# Residue replacements in a 73-residue minibinder against heme-binding protein 2 from *Engystomops pustulosus*

Target, heme-binding protein 2 (possibly one domain of it): MLAYRTSPLTSTVNKNPRKTGPPARTKLDIPEEYQHPAFCNGVECPKYRLVKKYPGFEHREYDATKWVSTPVTLDDEGTEAAYINLFKYINGSNSEGMHLSITSPVVVSFKLGYREPKTGTMSIFLSANLKNPPAPLNSNTFLQSYPKASLYVK

Starting binder: MAEPLSLSDEDTVIFLFYNKRLPDGTLVIPDAGYVRPPKSAKEIERILRKVLKALEKVLKFFDENGEFSPEER

Folding the sequences together gives this model.
Amino acid sequence: MLAYRTSPLTSTVNKNPRKTGPPARTKLDIPEEYQHPAFCNGVECPKYRLVKKYPGFEHREYDATKWVSTPVTLDDEGTEAAYINLFKYINGSNSEGMHLSITSPVVVSFKLGYREPKTGTMSIFLSANLKNPPAPLNSNTFLQSYPKASLYVK
Amino acid sequence: MAEPLSLSDEDTVIFLFYNKRLPDGTLVIPDAGYVRPPKSAKEIERILRKVLKALEKVLKFFDENGEFSPEER
């Protein structure tokens, strides 16, 4: 499964955190695999569990992810407008008026190969704690869900 | 940055921008990169820098008017 459509982490999706009701003995207190990667700088990122490390790559299991996305015109004003649009969604411009937590990453995807790229898609990862993201109010803003994924990541 | 074993489109470039909250509460983007450096890495890096600059401008605007709430901070 690839992240090109709007899943920002192409080869990487994150770990599994949560604490459970059962005694943590079995997992959540112990699984070191559910750490925030250093590149996330303490900000919530897509969660994964490290299944196994091999020479030169590793096998990760990523939890399902949800994203808020919008088309972006790849000039200065278009990029600013897209990010403002998504930031407004995060901060209450949604069907429930919810203020959502800051996460990482912000993703921009586009095709290269025709002259200068003009358009793409910008997406923001939505917190794993948000089970039912509110609907966007802006017609060109949309939600995307990606299933749990098993990835081999270099 | 990790390389997936199964890439869907050789022409697609994906930029990744990671936020960091500084001790004073300011939100910045210290880490940015891309997946699949095609042979035109120089052009991709130029576009990356332009996009990053635009994102940082937006973050500064919201920091001055609201921290992680666009309308409130």

Structures and changes in binding alike are outputs of a computational model; none of them has been measured.

## Step 1: D11→M, V13→F, L59→A, P70→M

The starting design is the incumbent. In the binder's N-terminal loop, D11 pairs backbone to backbone with target L112. V13, on the first strand, does the same with target F110 and also rests against F110 and L112. L59, on the helix, sits against target Y83 and F87, while P70, in the C-terminal loop, makes no lasting contact with the target. With all four replacements in place, the design ranks far lower in silico than the incumbent, which stays. The model settles on no reliable placement, so there are no new contacts to compare. Cutting leucine back to alanine at 59 probably costs apolar contact, but the step cannot separate that from the other changes.

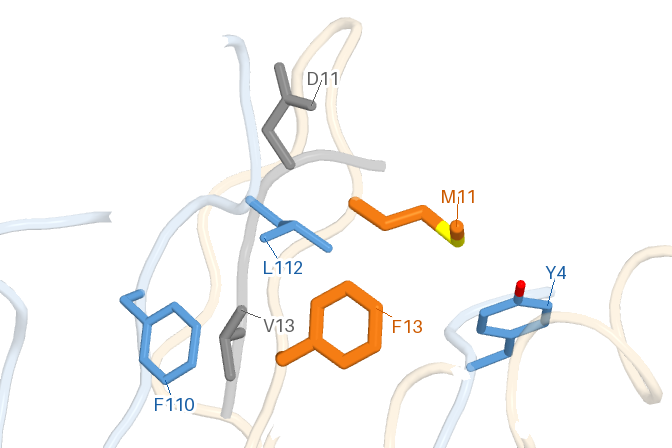
Close-up of V13→F and D11→M, with the old side chains in gray, the new ones in orange, and target residues Y4, F110 and L112 in blue. Dashes in these pictures mark polar contacts in a single prediction; the discussion ignores those that don't recur across predictions.

## Step 2: E3→F, V51→A, K57→Q, F68→V

E3 and F68 lie in the binder's terminal loops, without lasting target contacts. On the helix, V51 grazes target L74, T79 and V108, and K57 lies along target E80 and forms a salt bridge with it. The four replacements together underperform the incumbent by a wide margin in silico, and none is carried forward. The predicted complex is too uncertain to read contacts from. The old contacts do not single out a cause: two of the four positions had none, and V51 had only light ones.

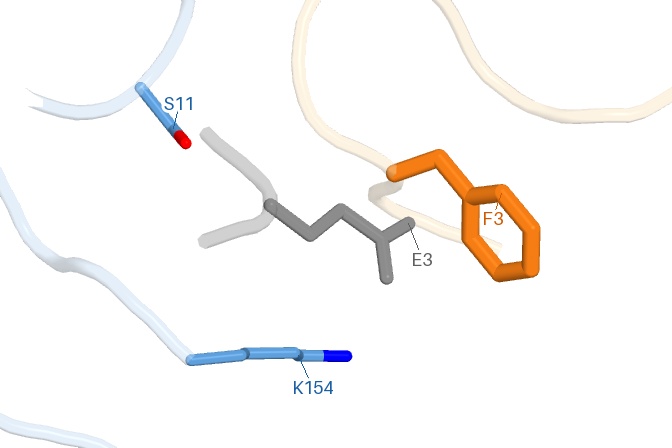
Close-up of E3→F, with the variant laid onto the earlier design's pose and target residues S11 and K154 drawn.

## Step 3: S6→D, V58→S

S6 is a loop residue with no lasting target contact. V58 is on the binder's helix, against target E80, Y83 and I84. Changing both gives a design that ranks far lower in silico, so the incumbent is kept. Again the model offers no dependable pose. Serine is smaller and more polar than valine, which probably suits the surface of Y83 and I84 poorly, although S6→D came along and may share the blame.

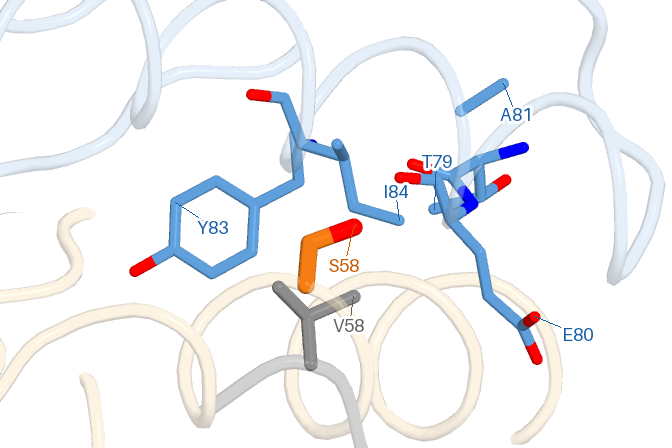
Close-up of V58→S, with the variant laid onto the earlier design's pose and target residues T79, E80, A81, Y83 and I84 drawn.

## Step 4: A2→I, P70→F

Both positions are in the binder's terminal loops, and neither old residue holds a lasting contact with the target. The pair ranks level with the incumbent in silico, and the incumbent remains. I2 now sits against target Y62, F70 still finds no lasting partner, and the unchanged V51 gains contact with target T79. The added apolar contact at the edge seems to bring little predicted benefit.

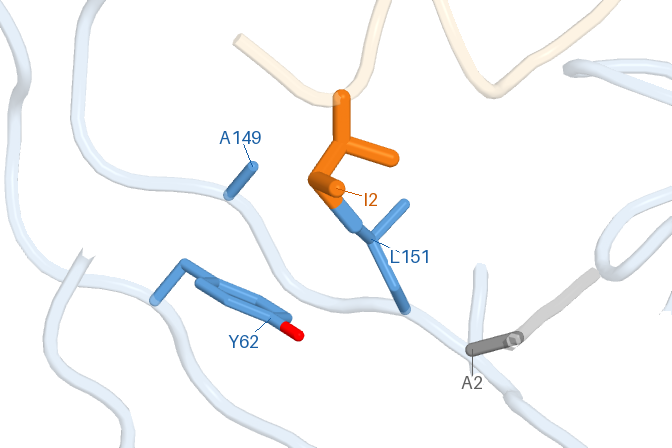
Close-up of A2→I, with the old binder laid onto the new pose and target residues Y62, A149 and L151 drawn.

## Step 5: D9→Q

D9, in the loop before the first strand, lies against target K111 and forms a salt bridge with it. This single replacement leaves the predicted ranking about where it was, and the incumbent keeps D9. Q9 merely brushes target R5, and the pose shifts. Glutamine is neutral and cannot keep the salt bridge, so the unchanged rank suggests that this charge pair contributes little in the model.

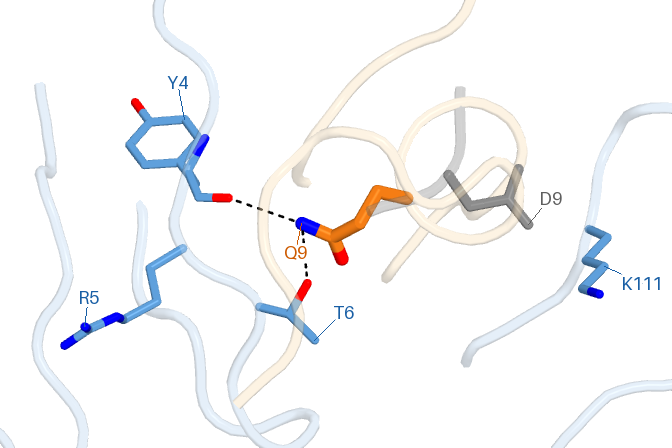
Close-up of D9→Q, with target residues Y4, R5, T6 and K111 drawn.

## Step 6: E3→I, D11→M, F17→E, E71→M

E3 has no lasting target contact, and E71 only skims target K88. D11 makes its backbone pairing with target L112. F17, on the first strand, pairs backbone to backbone with target V106 and rests against V106 and V108. In silico, the combination ranks far below the incumbent, and all four replacements are dropped. No trustworthy pose emerges. A likely contributor is F17→E, which sets a negative charge beside two valines, but the step does not isolate it.

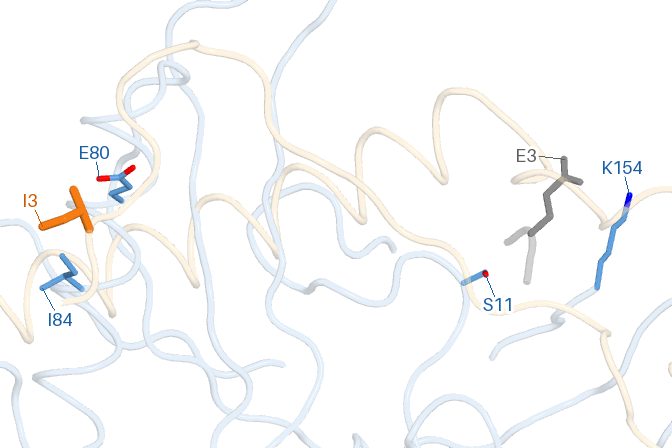
Close-up of E3→I, with the variant laid onto the earlier design's pose and target residues S11, E80, I84 and K154 drawn.

## Step 7: L27→F, I47→A

L27, on the binder's second strand, rests against target I102. I47, on the helix, lies against target F110 and P117. The double replacement underperforms heavily in silico, leaving the incumbent in place. With the pose unresolved, new contacts cannot be listed. Alanine offers much less apolar surface than isoleucine, a plausible loss beside F110 and P117, but the larger side chain at 27 could matter as well.

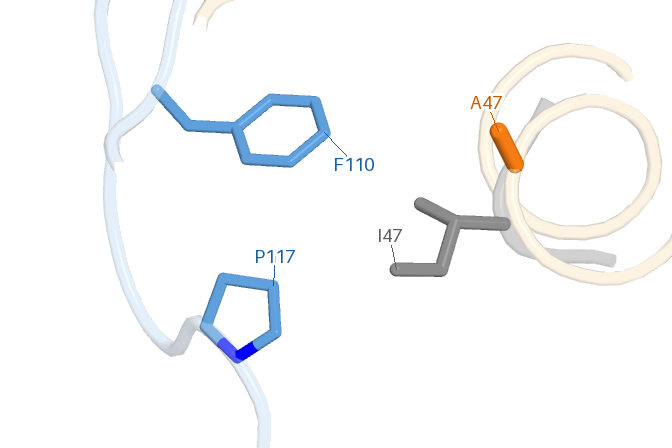
Close-up of I47→A, with the variant laid onto the earlier design's pose and target residues F110 and P117 drawn.

## Step 8: S8→W, A54→N

S8 is in the N-terminal loop, away from any lasting target contact. A54, on the helix, sits against target T79. Together the replacements rank about even with the incumbent in silico and are not carried forward. N54 hydrogen-bonds with target D76 and T79 and lies against D76 and E80, while W8 finds nothing lasting. In the shifted pose, F68 gains contact with target F87 and I47 loses F110. The new polar contacts may be offset by that apolar loss.

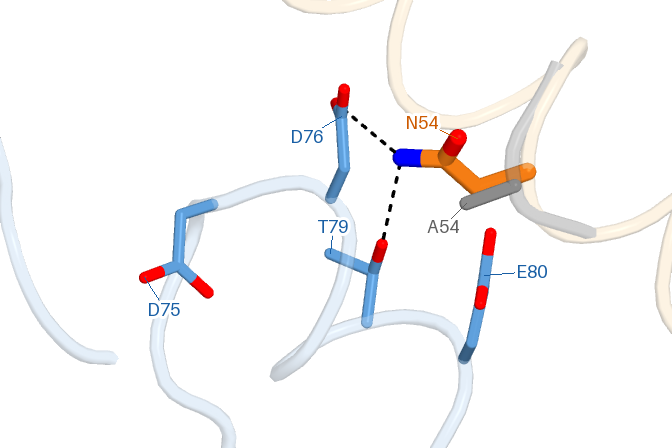
Close-up of A54→N, with target residues D75, D76, T79 and E80 drawn.

## Step 9: P70→N

P70, in the C-terminal loop, has no lasting contact with the target. Replaced alone, it leaves the predicted rank essentially unchanged, and the incumbent stands. N70 makes no lasting contact either, though the pose shifts. A position this detached from the target probably has little direct say in binding.

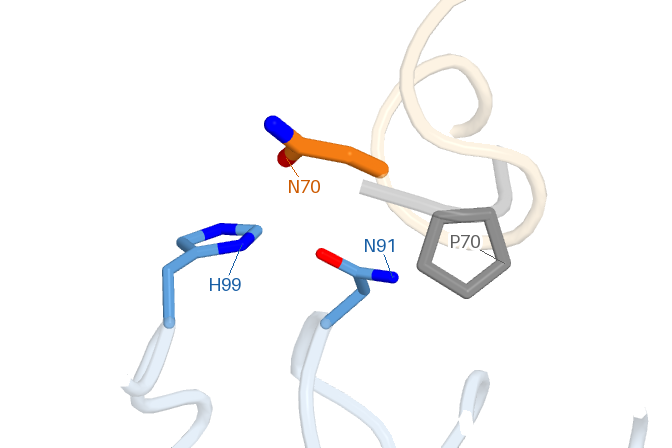
Close-up of P70→N, with the old binder laid onto the new pose and target residues N91 and H99 drawn.

## Step 10: L7→F

L7 is in the N-terminal loop and makes no lasting target contact. The replacement neither outperforms nor underperforms the incumbent in silico, so L7 stays. F7 also lacks a lasting partner, and the pose shifts. Extra aromatic bulk probably helps little where it does not reach the target.

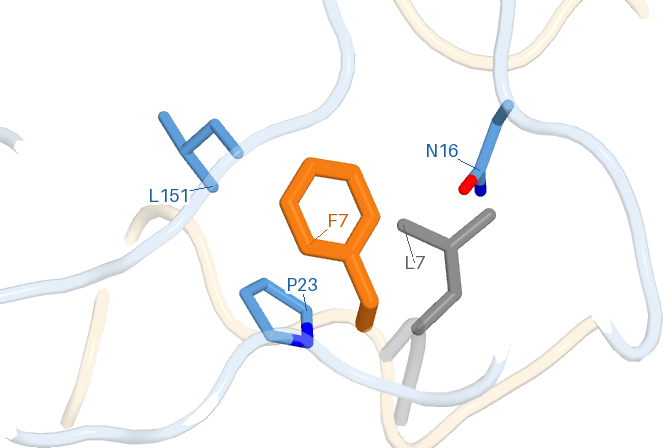
Close-up of L7→F, with the old binder laid onto the new pose and target residues N16, P23 and L151 drawn.

## Step 11: F15→L, K57→R

F15, on the first strand, pairs backbone to backbone with target V108 and rests against V108 and F110. K57, on the helix, has its salt bridge and side-chain contact with target E80. This pair outperforms the incumbent in silico and becomes the new incumbent, so L15 and R57 are carried forward. L15 keeps every listed contact of F15, and R57 keeps the salt bridge, in a slightly different pose. Both replacements preserve the character of the old side chain, apolar at 15 and positive at 57. That fits their being tolerated, but the contacts do not explain the gain or assign it to either one.

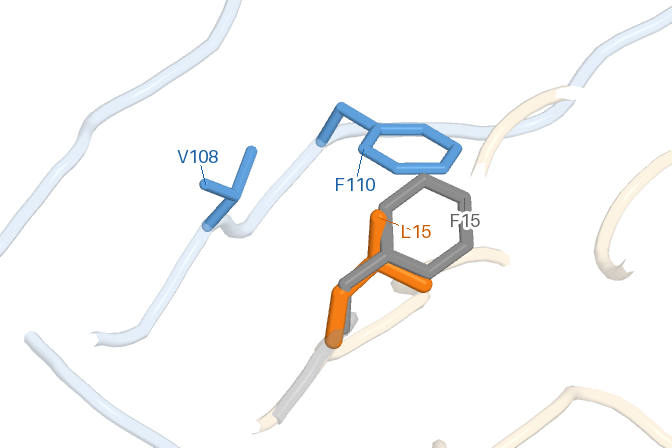
Close-up of F15→L, with target residues V108 and F110 drawn.

## Step 12: D11→Q, L27→M, I47→M, F62→D

In the new incumbent, D11 still pairs through its backbone with target L112, and L27 rests against target F87 and I102. I47 lies against target F110 and P117, and F62, near the end of the helix, against I84, F87 and K88. The four replacements rank far lower in silico, and the incumbent holds. The model gives no pose firm enough to interpret. F62→D, which puts a charge where an aromatic ring met I84 and F87, is a reasonable suspect, though not an isolated one.

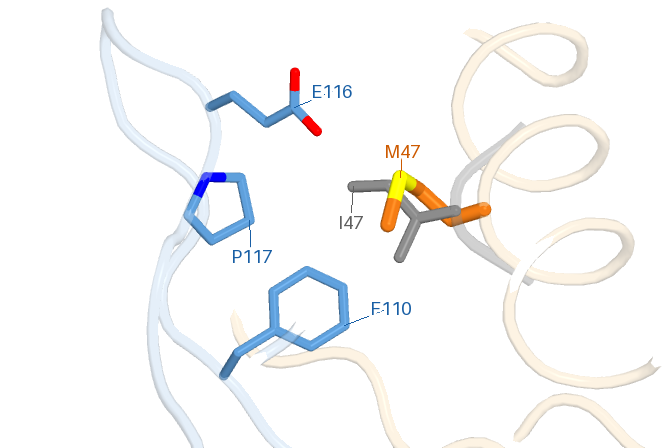
Close-up of I47→M, with the variant laid onto the earlier design's pose and target residues F110, E116 and P117 drawn.

## Step 13: Y34→L, R57→Y

Y34, on the binder's third strand, grazes target S11. R57 holds its salt bridge with target E80. The predicted ranking hardly moves, and neither replacement is kept. The pose is different: L34 pairs backbone to backbone with target Y152, and Y57 lies against target D75 and D76. Tyrosine cannot replace arginine's positive charge, so the new contacts may be making up for the lost salt bridge.

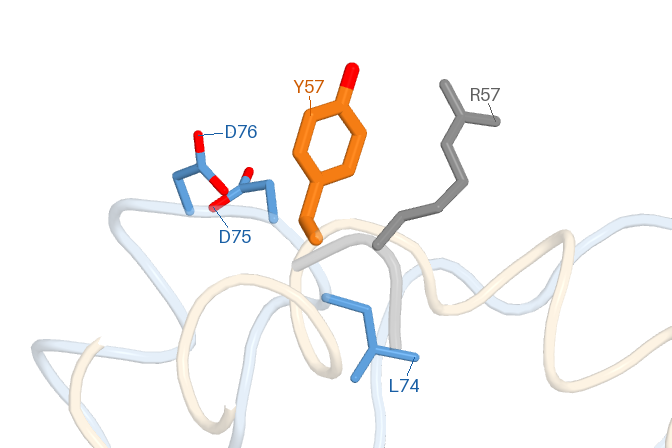
Close-up of R57→Y, with the old binder laid onto the new pose and target residues L74, D75 and D76 drawn.

## Step 14: L5→F, T12→R, N19→L, E71→Q

L5 and E71 are loop residues without lasting target contacts. T12, at the start of the first strand, brushes target F110 and K111. N19, at that strand's far end, hydrogen-bonds through its side chain to the backbone of target T103 and through its own backbone to S104. The foursome ranks higher than the incumbent in silico and replaces it, with all four changes carried forward. F5 now rests against target W67, V107 and Y146, and R12 hydrogen-bonds with S109. L19 gives up the side-chain bond but keeps the backbone one, and Q71 stays without a lasting contact. The aromatic contacts of F5 are a likely contributor, but the gain belongs to the group.

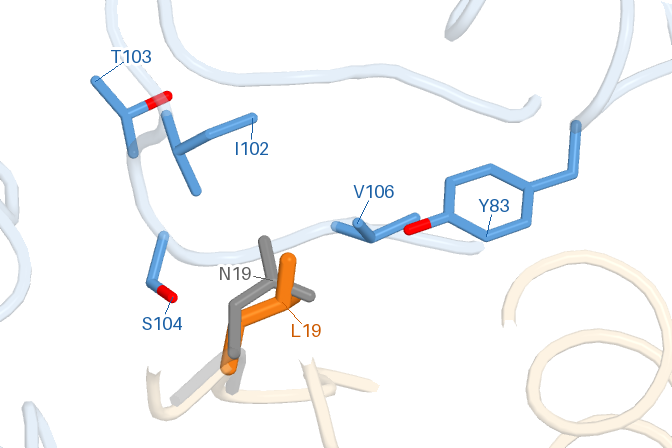
Close-up of N19→L, with target residues Y83, I102, T103, S104 and V106 drawn.

## Step 15: V13→N, L55→V

V13 pairs through its backbone with target F110 and rests against F110 and L112. L55, on the helix, sits against target Y83. Replacing both makes the design rank far lower in silico, and the incumbent is unchanged. No reliable placement is predicted. Asparagine is polar and probably a poor match for F110 and L112, but the shorter side chain at 55 may also contribute.

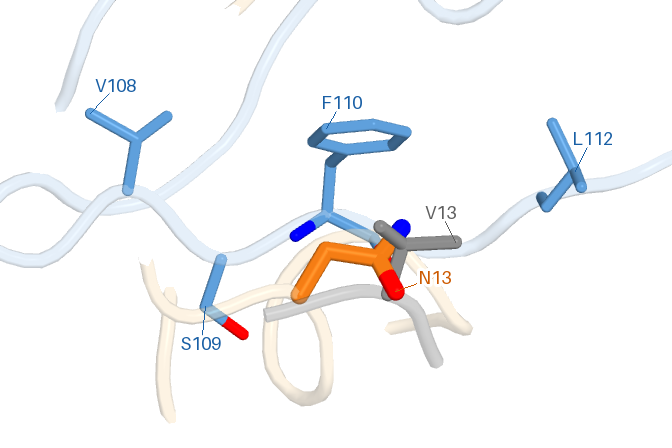
Close-up of V13→N, with the variant laid onto the earlier design's pose and target residues V108, S109, F110 and L112 drawn.

## Step 16: L48→F

L48 is on the binder's helix but makes no lasting contact with the target. This lone replacement outperforms the incumbent in silico and is carried forward. F48 does not touch the target lastingly either. Instead the pose shifts, and unchanged residues gain contacts: D31 with target F39, P37 with L112, and L55 with M122. The effect is therefore probably indirect, perhaps through the larger ring's packing within the binder.

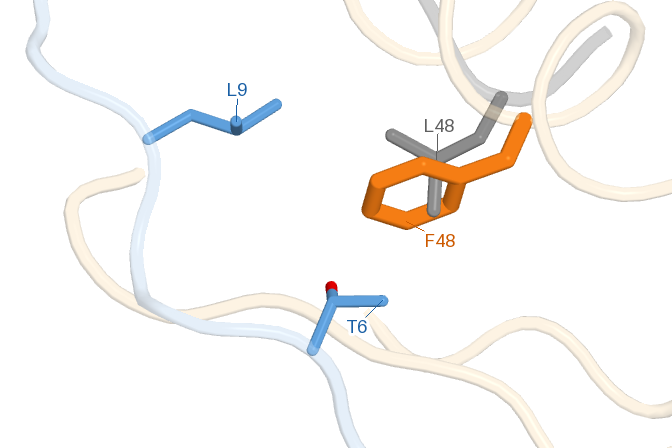
Close-up of L48→F, with target residues T6 and L9 drawn.

## Step 17: V58→R

V58 sits against target E80, Y83 and I84. Replaced by itself, it gives a design that ranks lower in silico, a plain drop, and the incumbent keeps valine. R58 still lies against all three residues and adds a salt bridge with E80. As the pose shifts, K50 gains target D75 and L55 gains T79, but V51 loses T79, L55 loses M122 and L59 loses F87. The added charge pair probably does not repay the apolar contact given up nearby.

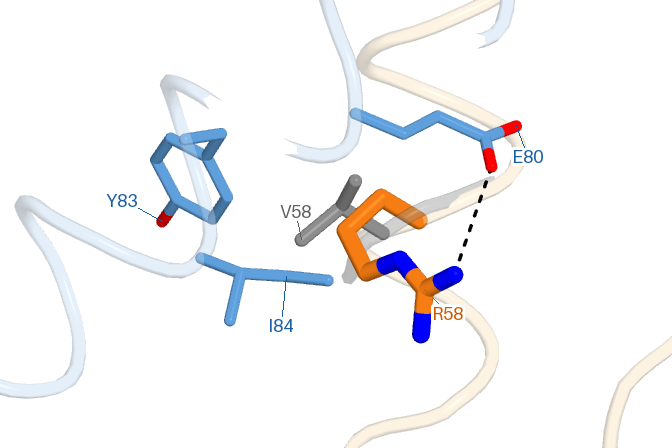
Close-up of V58→R, with target residues E80, Y83 and I84 drawn.

## Step 18: A2→P, Y34→P, R36→G, L59→F

A2 skims target Y146, Y34 rests against target T6, and R36 grazes target Y4. L59 lies against target Y83 and F87. The combination ranks far lower in silico than the incumbent, which is retained. P2, P34 and G36 have no lasting target contacts, and F59 keeps Y83 but loses F87. Elsewhere F17 gains V108, while V13 loses its backbone hydrogen bond to S109 and D31 loses both F39 and its hydrogen bond to N41. Proline fits poorly within a strand, so Y34→P may be part of the cause, though the four changes are not separated.

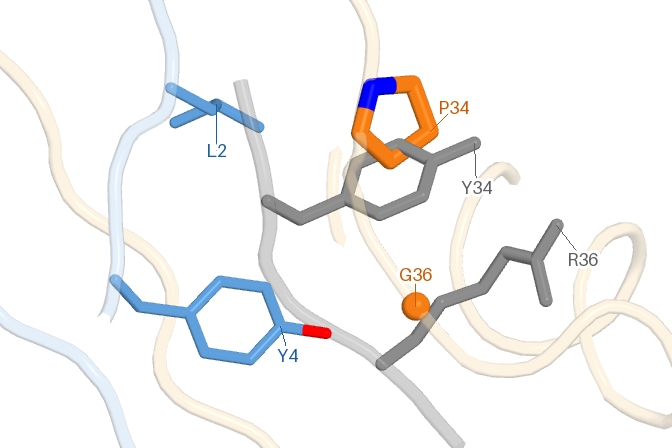
Close-up of Y34→P and R36→G, with the old binder laid onto the new pose and target residues L2 and Y4 drawn.

## The final design

The overall best is the incumbent from step 16. It carries L5→F, T12→R, F15→L, N19→L, L48→F, K57→R and E71→Q, and in silico it ranks far higher than the starting design.

Final binder: MAEPFSLSDEDRVILLFYLKRLPDGTLVIPDAGYVRPPKSAKEIERIFRKVLKALERVLKFFDENGEFSPQER

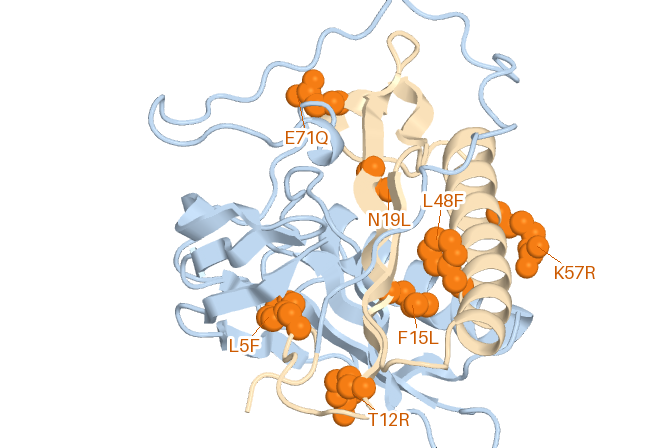
The whole final complex, with the target in pale blue, the binder in pale orange, and the side chains that differ from the start as orange spheres.

## What this target wants from a binder

The predictions favor a binder that covers two neighboring surfaces. The first is the target strand from V106 to L112, which the binder's first strand meets through backbone pairing at positions 11, 13, 15 and 17. Apolar side chains suit 13, 15 and 17. Leucine serves at 15, whereas phenylalanine or asparagine at 13 and glutamate at 17 appear only in combinations that fall far behind. D11 was likewise changed only within such combinations, so it is best left alone without claiming to know why.

The second surface is the target helix around T79, E80, Y83, I84 and F87. Here the binder's helix needs apolar side chains at 55, 58, 59 and 62, with I47 reaching across to F110 and P117. The evidence is clearest at 58, where arginine alone lowers the predicted rank despite a new salt bridge. Serine there also fares badly, though with a second change. At 47, 55, 59 and 62 every tested replacement belongs to a failing group, so the advice to keep the original residues is sensible but less certain.

Charge helps most plausibly at the rim. In the final model R57 pairs with target D76 and E80, and R46 with E116. Even so, tyrosine at 57 holds level alongside another change, and losing the D9 salt bridge with K111 costs nothing noticeable, so charge pairs look useful rather than essential.

In the N-terminal loop, F5 offers an aromatic side chain to target W67, and it arrived with a group that ranks higher. Many other changes in the terminal loops, at positions 2, 7 and 70, make little predicted difference unless they come with changes elsewhere. L48→F adds a last lesson: a residue that never touches the target can still improve the predicted interface. What to avoid, on these predictions, is polar or charged side chains amid the apolar contacts, and proline in the third strand, the latter with the doubt that it was tested only in company.